Q: The target is a PRC-barrel domain-containing protein from Myxococcota: MKQTSESLRGRTVIGSDGRLIGDITQLVIDDITWRIEAINVKLRKDVATHIGAGWSVFHAATVEIPTSKVQSVGDAVILAMTVDDLRQVLPDVTGPEPAVPLP

The starting nanobody, numbered sequentially like the target, is: QVKLQQSGGGLVQPGGSLRLSCAASESGLRRFNMGWYRQAPGNQRELVATIYPGGETDYADSVKGRFTISRDNAKNTVYLQMNNLEPGDTAVYYCNLLLLSISGRFKNYWGQGTQVTVSS

Structure prediction before any mutation:
Amino acid sequence: MKQTSESLRGRTVIGSDGRLIGDITQLVIDDITWRIEAINVKLRKDVATHIGAGWSVFHAATVEIPTSKVQSVGDAVILAMTVDDLRQVLPDVTGPEPAVPLP
Amino acid sequence: QVKLQQSGGGLVQPGGSLRLSCAASESGLRRFNMGWYRQAPGNQRELVATIYPGGETDYADSVKGRFTISRDNAKNTVYLQMNNLEPGDTAVYYCNLLLLSISGRFKNYWGQGTQVTVSS
Repeated sequence: MKQTSESLRGRTVIGSDGRLIGDITQLVIDDITWRIEAINVKLRKDVATHIGAGWSVFHAATVEIPTSKVQSVGDAVILAMTVDDLRQVLPDVTGPEPAVPLP
Repeated sequence: QVKLQQSGGGLVQPGGSLRLSCAASESGLRRFNMGWYRQAPGNQRELVATIYPGGETDYADSVKGRFTISRDNAKNTVYLQMNNLEPGDTAVYYCNLLLLSISGRFKNYWGQGTQVTVSS
């Protein structure tokens, strides 16, 4: 099935657990092979918070997800991962670090 | 480690404008979530504005219509244009560059902060 980049932009992304993850915002293309390497997914606020954004950085964040983790493409894009799987592989980036101390 | 050089802060009267800059030593800002945060004395650091890899922007309600985030990928720089400043905007402003990927290591860089003071 052929898709256009515009038809995929804004497409809902759902985990294998049935949870809404976010929406596609961009396709990441390898400019040597011209293959689509990843999708950029803007996370829902609740998912970003659950993954470990806490009080700080991730009210809404975009995550690169390789196309090898896409299970199916239909009305929604289904990942071969749950939200808990995403949490386990993404680092906890809560809290901004202070400025680098001067010597 | 990537260095972030912040500039553009200072003292301004209410109703005035400032433009904050954050220049990165690393190219490829198109992949980063980029944001401006601020922290006033006694308060938690709060998100002010975000620009996503796809170019979409998002703002805190308190600054909508007054602040604009933008980027110049050729100069590896992110900006915050701040108009119609209020005393409540007084804070130290920090820029942040964040790359999240499930197939690689994350990158999370913070600037050292720049003071913005709005006083009558």

A: Every structure and binding effect here comes from a model's predictions, not from measurement.

Q: The first mutant changes the binder's CDR3 loop: serine 101 to arginine and isoleucine 102 to arginine. Ser101 grazes target Glu64 and Leu90. Ile102 pairs backbones with target Glu64 and lies against Ile65, Pro66, Lys69, Met81, Leu86, Val89 and Leu90. What happens?

A: Predicted binding is much weaker, with no reliable pose, so the starting design remains the baseline. A long, charged arginine probably suits that largely hydrophobic patch poorly, though either substitution could be responsible.

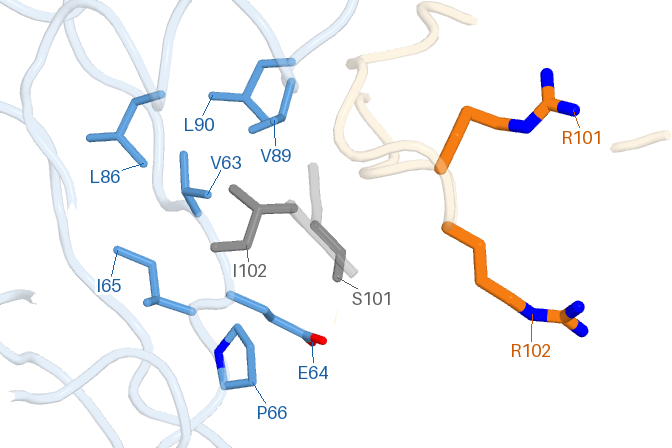
Arginines 101 and 102 overlaid on the starting pose near target Glu64, Ile65 and Leu90, with old side chains gray, new ones orange and target residues blue. Dashes in these pictures mark polar contacts in a single prediction; the text follows the consensus of the predictions, so the two can differ.

Q: What about isoleucine 102 to valine, with phenylalanine 106 to alanine? Phe106, also in CDR3, rests on target Pro91 and Val93.

A: This mutant is more likely to bind, by the model, and becomes the baseline. Val102 keeps the backbone bond and touches target Ile65, Pro66, Met81 and Val89, while Ala106 has no lasting contact. Binder Asn33 gains a hydrogen bond to target Thr62, and binder Tyr52 reaches target Ala61. Smaller side chains may let the binder settle better.

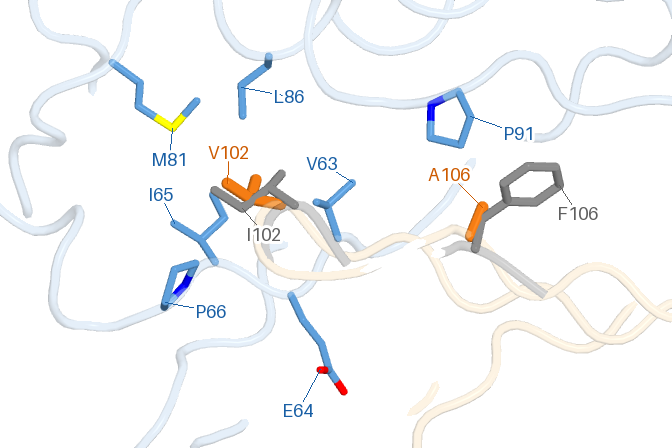
Val102 and Ala106 with target Ile65, Pro66, Met81 and Pro91.

Q: Next in CDR3 are leucine 99 to tyrosine and asparagine 108 to glutamate. Leu99 leans on target Glu64, and Asn108 brushes target Val93 and Thr94.

A: Predicted binding is stronger, and both are carried forward. Tyr99 still lies against target Glu64 but now also hydrogen-bonds to it, and Glu108 hydrogen-bonds to target His59. Each gives a polar target residue a partner, so either may help.

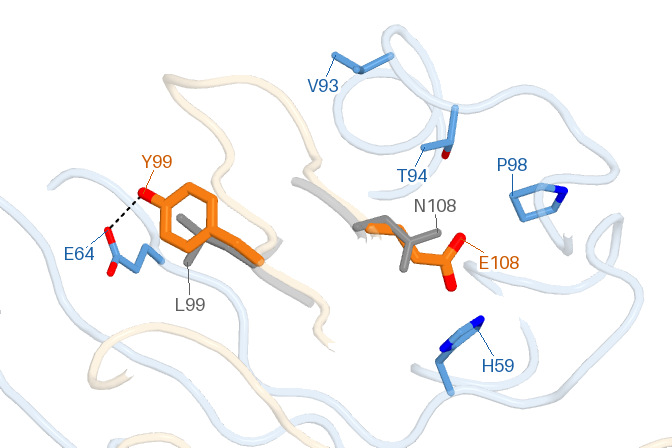
Tyr99 and Glu108 with target His59, Glu64 and Val93.

Q: How do aspartate 58 to glutamine and leucine 98 to isoleucine fare? Asp58 in CDR2 forms a salt bridge with target Lys42, and Leu98 in CDR3 sits against target His59.

A: The model finds this mutant far less likely to bind. The binder shifts, Gln58 hardly reaches target Lys42, and Ile98 only skims target Val57 and Ala61. Binder Thr50 also leaves target Ala60. Losing the charge pair and moving the side chain's branch point could both hurt.

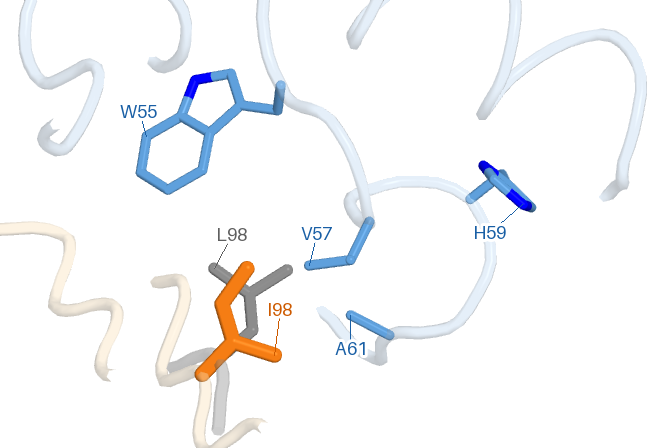
Ile98 with target Val57, His59 and Ala61.

Q: And threonine 50 to proline with tyrosine 52 to serine, in CDR2? Thr50 touches target Ala60, while Tyr52 covers target Lys42, Ala60, Ala61 and Thr62.

A: Predicted binding is weaker, so the baseline stays. In a shifted pose, Pro50 meets target Phe58 and Ser52 makes only glancing contact. Binder Asn33 loses a hydrogen bond to target Thr62, and binder Asp58 loses its salt bridge. Serine probably cannot replace the broad ring, and proline may strain the strand.

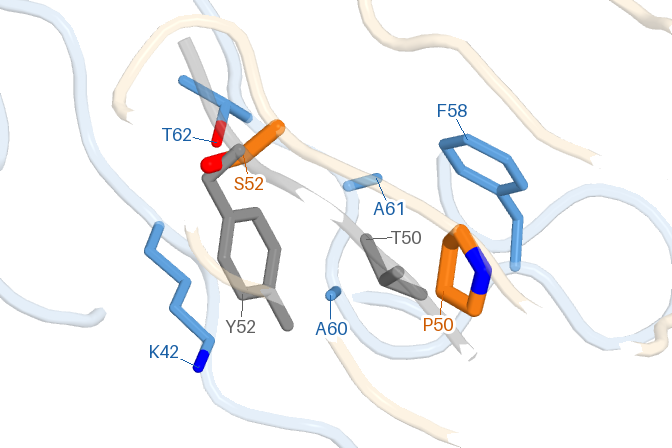
Pro50 and Ser52 with target Lys42, Phe58 and Ala60.

Q: Suppose it is tyrosine 52 to phenylalanine, with asparagine 96 to lysine? Asn96, at the base of CDR3, lightly touches target His59.

A: That too is less likely to bind, by the model. The pose moves, Phe52 keeps only target Lys42 and Ala60, and Lys96 lies on target Trp55. Binder Asn33, Tyr37 and Thr50 each lose a contact. The missing hydroxyl may matter, or the long lysine may displace the binder.

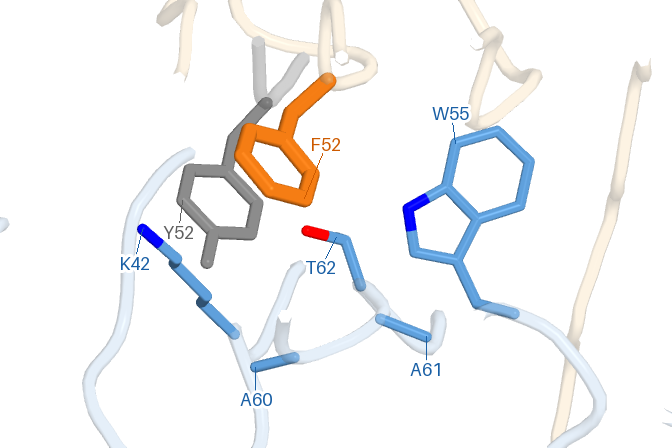
Phe52 with target Lys42, Ala60, Ala61 and Thr62.

Q: What of leucine 100 to aspartate and serine 101 to leucine? Binder Leu100 rests on target Val63 and pairs backbones with Glu64, while Ser101 grazes both and target Leu90.

A: Predicted binding is far weaker, and the model cannot place the binder with confidence. Aspartate would put a negative charge against a hydrophobic residue and near a glutamate, which seems unfavorable. Leu101 may add crowding.

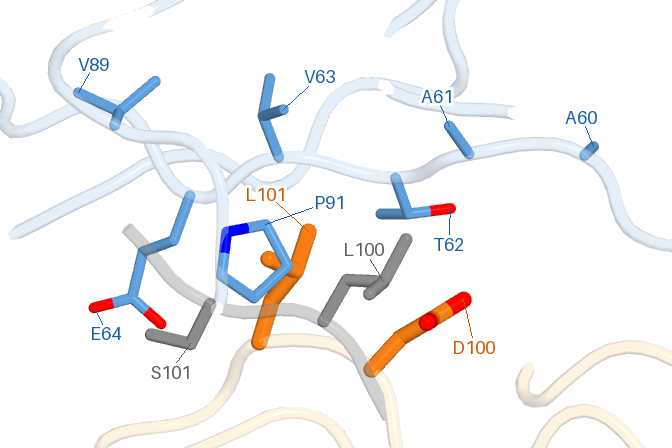
Asp100 and Leu101 with target Val63, Glu64 and Val89.

Q: Now take tyrosine 99 to phenylalanine and leucine 100 to serine, at the binder residues touching target Glu64 and Val63.

A: By the model, binding is much less likely, with no dependable pose. Phenylalanine lacks the hydroxyl for a hydrogen bond to target Glu64, and serine offers Val63 little hydrophobic surface. The two losses cannot be separated.

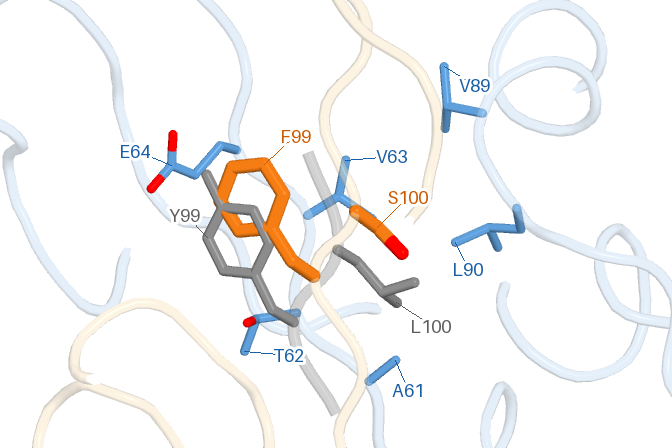
Phe99 and Ser100 with target Val63 and Glu64.

Q: What about aspartate 58 to asparagine, at the salt bridge to target Lys42, with serine 101 to proline, beside target Glu64?

A: Predicted binding is much weaker, and no clear pose emerges. Asparagine keeps the shape but drops the charge. Proline restricts the backbone between binder residues 100 and 102, which both bond to target Glu64, and could spoil that pairing.

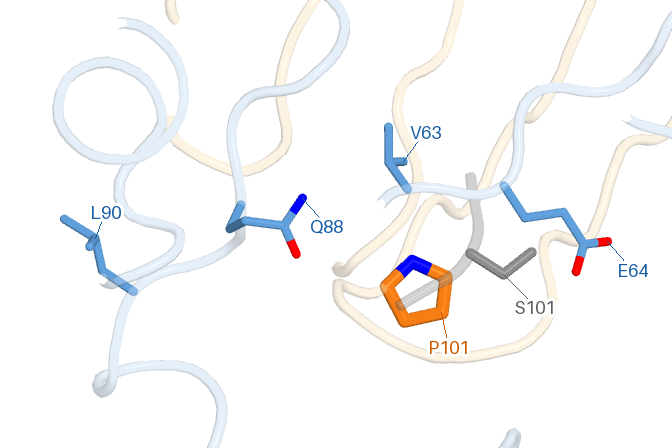
Pro101 with target Val63, Glu64 and Leu90.

Q: And aspartate 58 to glycine with leucine 100 to isoleucine, where the old residues meet target Lys42 and Val63?

A: This mutant is far less likely to bind, by the model, and its placement is uncertain. Glycine cannot form the salt bridge. Isoleucine is still hydrophobic, so its shape may fit poorly, or the loss of Asp58 may account for everything.

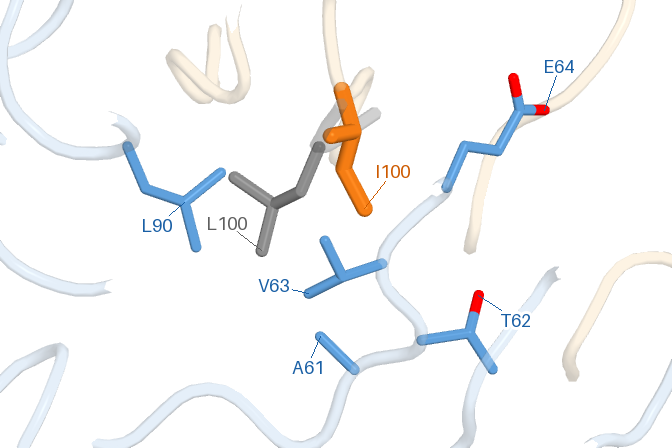
Ile100 overlaid on the baseline pose near target Val63 and Glu64.

Q: How about tyrosine 99 to serine and alanine 106 to phenylalanine? Tyr99 hydrogen-bonds to target Glu64, and Ala106 just brushes target Val93.

A: Predicted binding is far weaker, without a trustworthy pose. Serine has a hydroxyl but probably lacks tyrosine's reach and packing surface. Phe106 restores a starting residue, so its share of the blame is unclear.

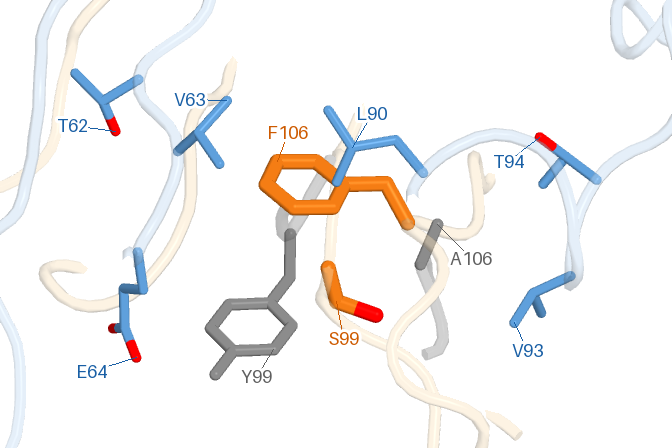
Ser99 and Phe106 overlaid on the baseline pose near target Glu64 and Val93.

Q: Next come leucine 98 to tyrosine and arginine 105 to aspartate, in CDR3. Leu98 touches target His59, and Arg105 has no regular contact.

A: The model rates this one less likely to bind. Yet Tyr98 lies on target His59 and Ala61 and hydrogen-bonds to the Ala60 backbone. Asp105 stays clear, and binder Ser103 leaves target Pro66. The contacts do not readily explain the result, though the charge reversal might disturb the loop.

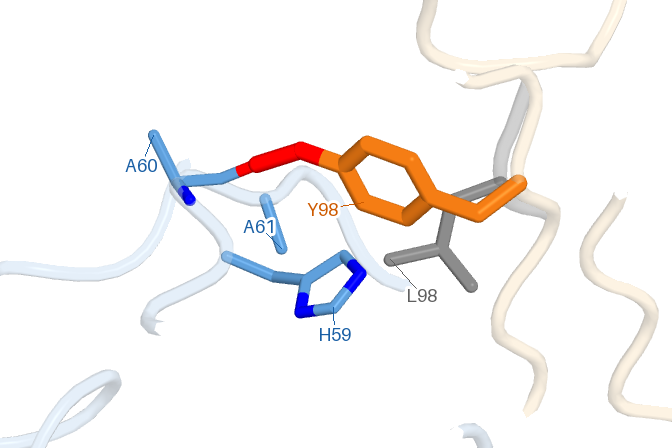
Tyr98 with target His59, Ala60 and Ala61.

Q: What happens with proline 53 to glycine and arginine 105 to tyrosine? Pro53 in CDR2 sits on target Thr62, while Arg105 again starts without a partner.

A: Predicted binding is much weaker. The binder shifts, Gly53 makes a backbone hydrogen bond to target Gln26, and Tyr105 skims target Pro91. Binder Tyr52 leaves target Thr62, the Asp58 salt bridge breaks, and binder Ser103 leaves target Pro66. Proline's rigidity may be what holds CDR2 in place.

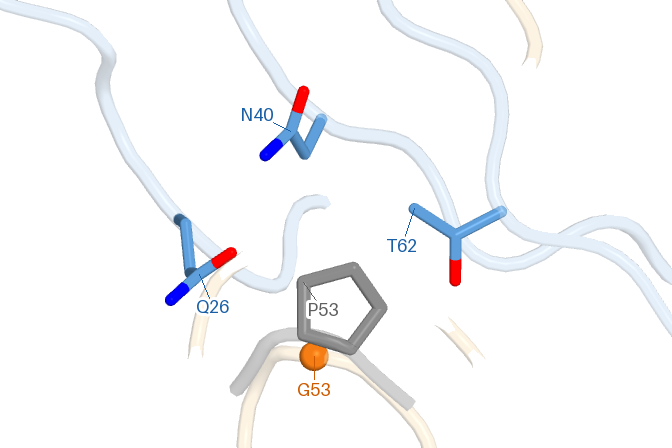
Gly53 with target Gln26, Asn40 and Thr62.

Q: And asparagine 33 to tyrosine with serine 103 to tryptophan? Asn33 in CDR1 touches target Ala61 and hydrogen-bonds to Thr62, and Ser103 in CDR3 rests on target Pro66.

A: Binding is far less likely, by the model, which finds no convincing pose. Both put large rings where small residues sit close to the target, so crowding is plausible, as is the loss of the asparagine's hydrogen bonds.

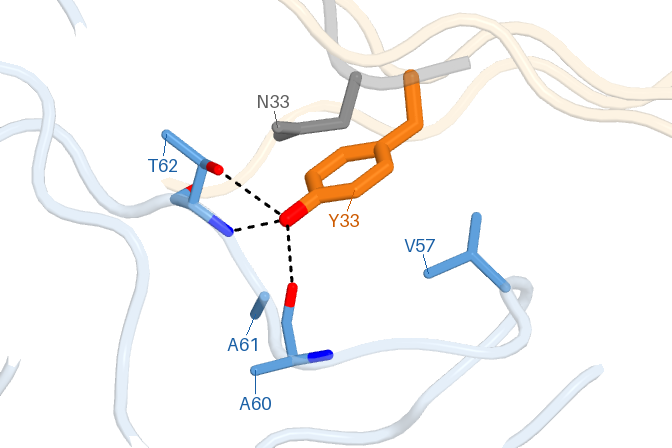
Tyr33 with target Ala60, Ala61 and Thr62.

Q: What about arginine 31 to histidine and glutamate 108 to leucine? Arg31 in CDR1 forms a salt bridge with target Glu64, and Glu108 hydrogen-bonds to target His59.

A: Predicted binding is far weaker, with the pose left unresolved. Histidine is shorter and mostly neutral, and leucine's side chain cannot hydrogen-bond, so polar links are probably lost at separate sites.

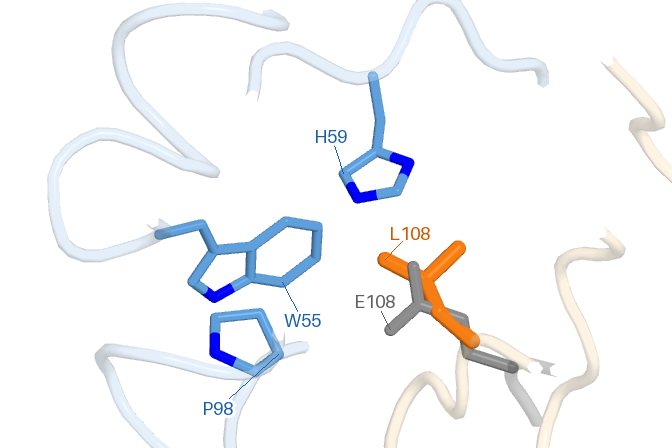
Leu108 overlaid on the baseline pose near target Trp55 and His59.

Q: How do glycine 54 to asparagine and glycine 104 to serine do? Gly54 in CDR2 grazes target Gln26, and Gly104 in CDR3 makes no lasting contact.

A: Predicted binding is stronger, making this the baseline. Asn54 settles against target Thr25 and Gln26, while Ser104 remains free. Binder Arg45 gains target Pro98 and binder Leu98 gains target Val93, though binder Tyr52 leaves target Thr62. Asparagine plausibly suits that polar edge, but serine might also steady its loop.

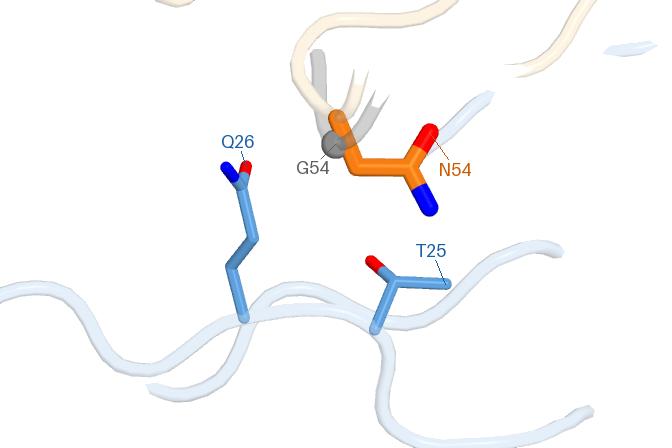
Asn54 with target Thr25 and Gln26.

Q: What if arginine 31 to histidine comes with serine 101 to aspartate? Arg31 pairs with target Glu64, which Ser101 lightly touches.

A: The mutant is less likely to bind, by the model. His31 has no steady partner, and Asp101 presses its negative charge close to target Glu64. Trading attraction for repulsion is the likely cost, despite a new contact between binder Leu100 and target Trp55.

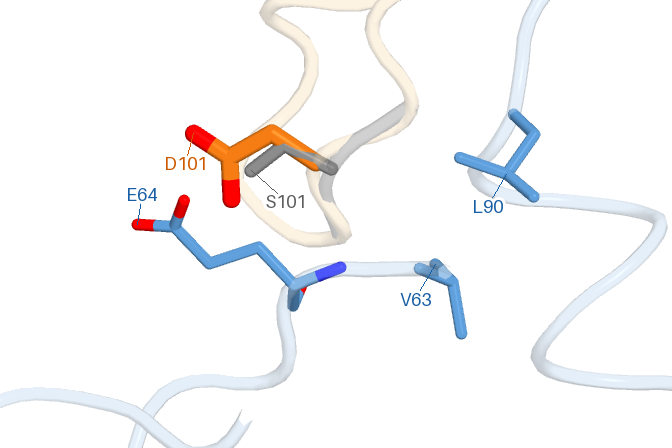
Asp101 with target Val63, Glu64 and Leu90.

Q: And glutamate 56 to leucine with serine 101 to glycine? Glu56 in CDR2 also forms a salt bridge with target Lys42, and Ser101 borders target Val63, Glu64 and Leu90.

A: Predicted binding is much weaker, and no pose is reliable. Leucine cannot pair with the lysine's charge, and glycine may loosen the CDR3 backbone.

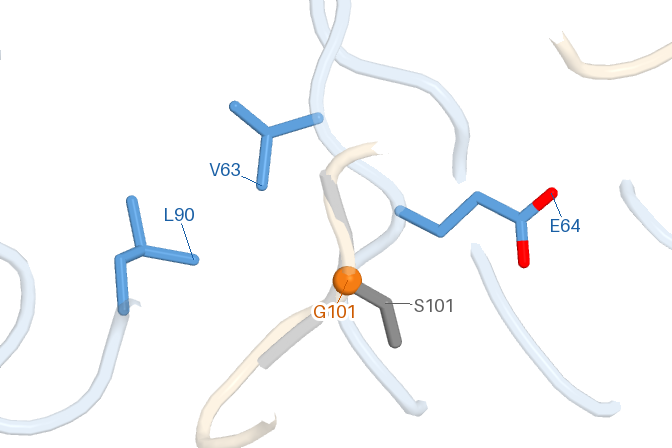
Gly101 overlaid on the baseline pose near target Val63, Glu64 and Leu90.

Q: What about methionine 34 to serine in CDR1 and lysine 107 to leucine in CDR3? Neither old residue regularly touches the target.

A: The model makes this mutant more likely to bind, and both substitutions are kept. Neither new residue contacts the target steadily. Binder Leu100 gains target Trp55, while binder Arg45 loses target Pro98. Any benefit seems indirect, and the contacts leave it unexplained.

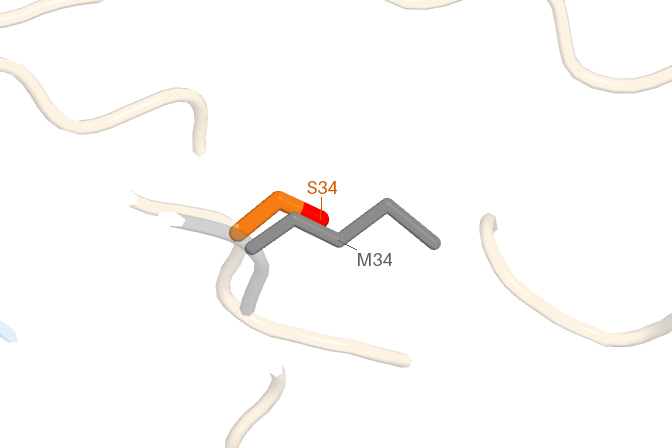
Binder Ser34, with no target residue near enough to draw.

Q: Which design is best overall?

A: That last mutant, with a confidently modelled interface and much stronger predicted binding than the start. It carries Ser34, Asn54, Tyr99, Val102, Ser104, Ala106, Leu107 and Glu108: QVKLQQSGGGLVQPGGSLRLSCAASESGLRRFNSGWYRQAPGNQRELVATIYPNGETDYADSVKGRFTISRDNAKNTVYLQMNNLEPGDTAVYYCNLLYLSVSSRALEYWGQGTQVTVSS

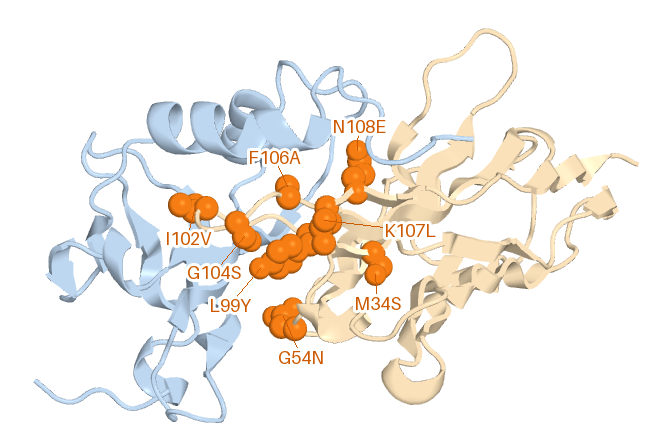
The final complex, with the target pale blue, the binder pale orange and the substituted side chains as orange spheres.

Q: What does this target want from a binder?

A: The predictions favor a CDR3 that pairs its backbone with target Glu64 through positions 100 and 102. Leucine at 100 covers target Trp55 and Val63, and a compact hydrophobic residue at 102 meets target Ile65, Pro66 and Met81. Serine fares better at 101 than any replacement tried.

Around that core, they favor complementary partners: binder Arg31 and Tyr99 for target Glu64, acidic residues at 56 and 58 for target Lys42, and Glu108 beside Leu98 for target His59. Binder Asn33, Tyr52 and Pro53 cover target Ala60 to Thr62, and Asn54 reaches target Thr25 and Gln26. Framework Tyr37, Leu47 and Trp110 meet the target loop from Val57 to His59.

They disfavor charge at 100 to 102, large rings at 33 and 103, glycine at 53, and removing the salt bridges. Because substitutions come in pairs, each single-position preference remains an inference.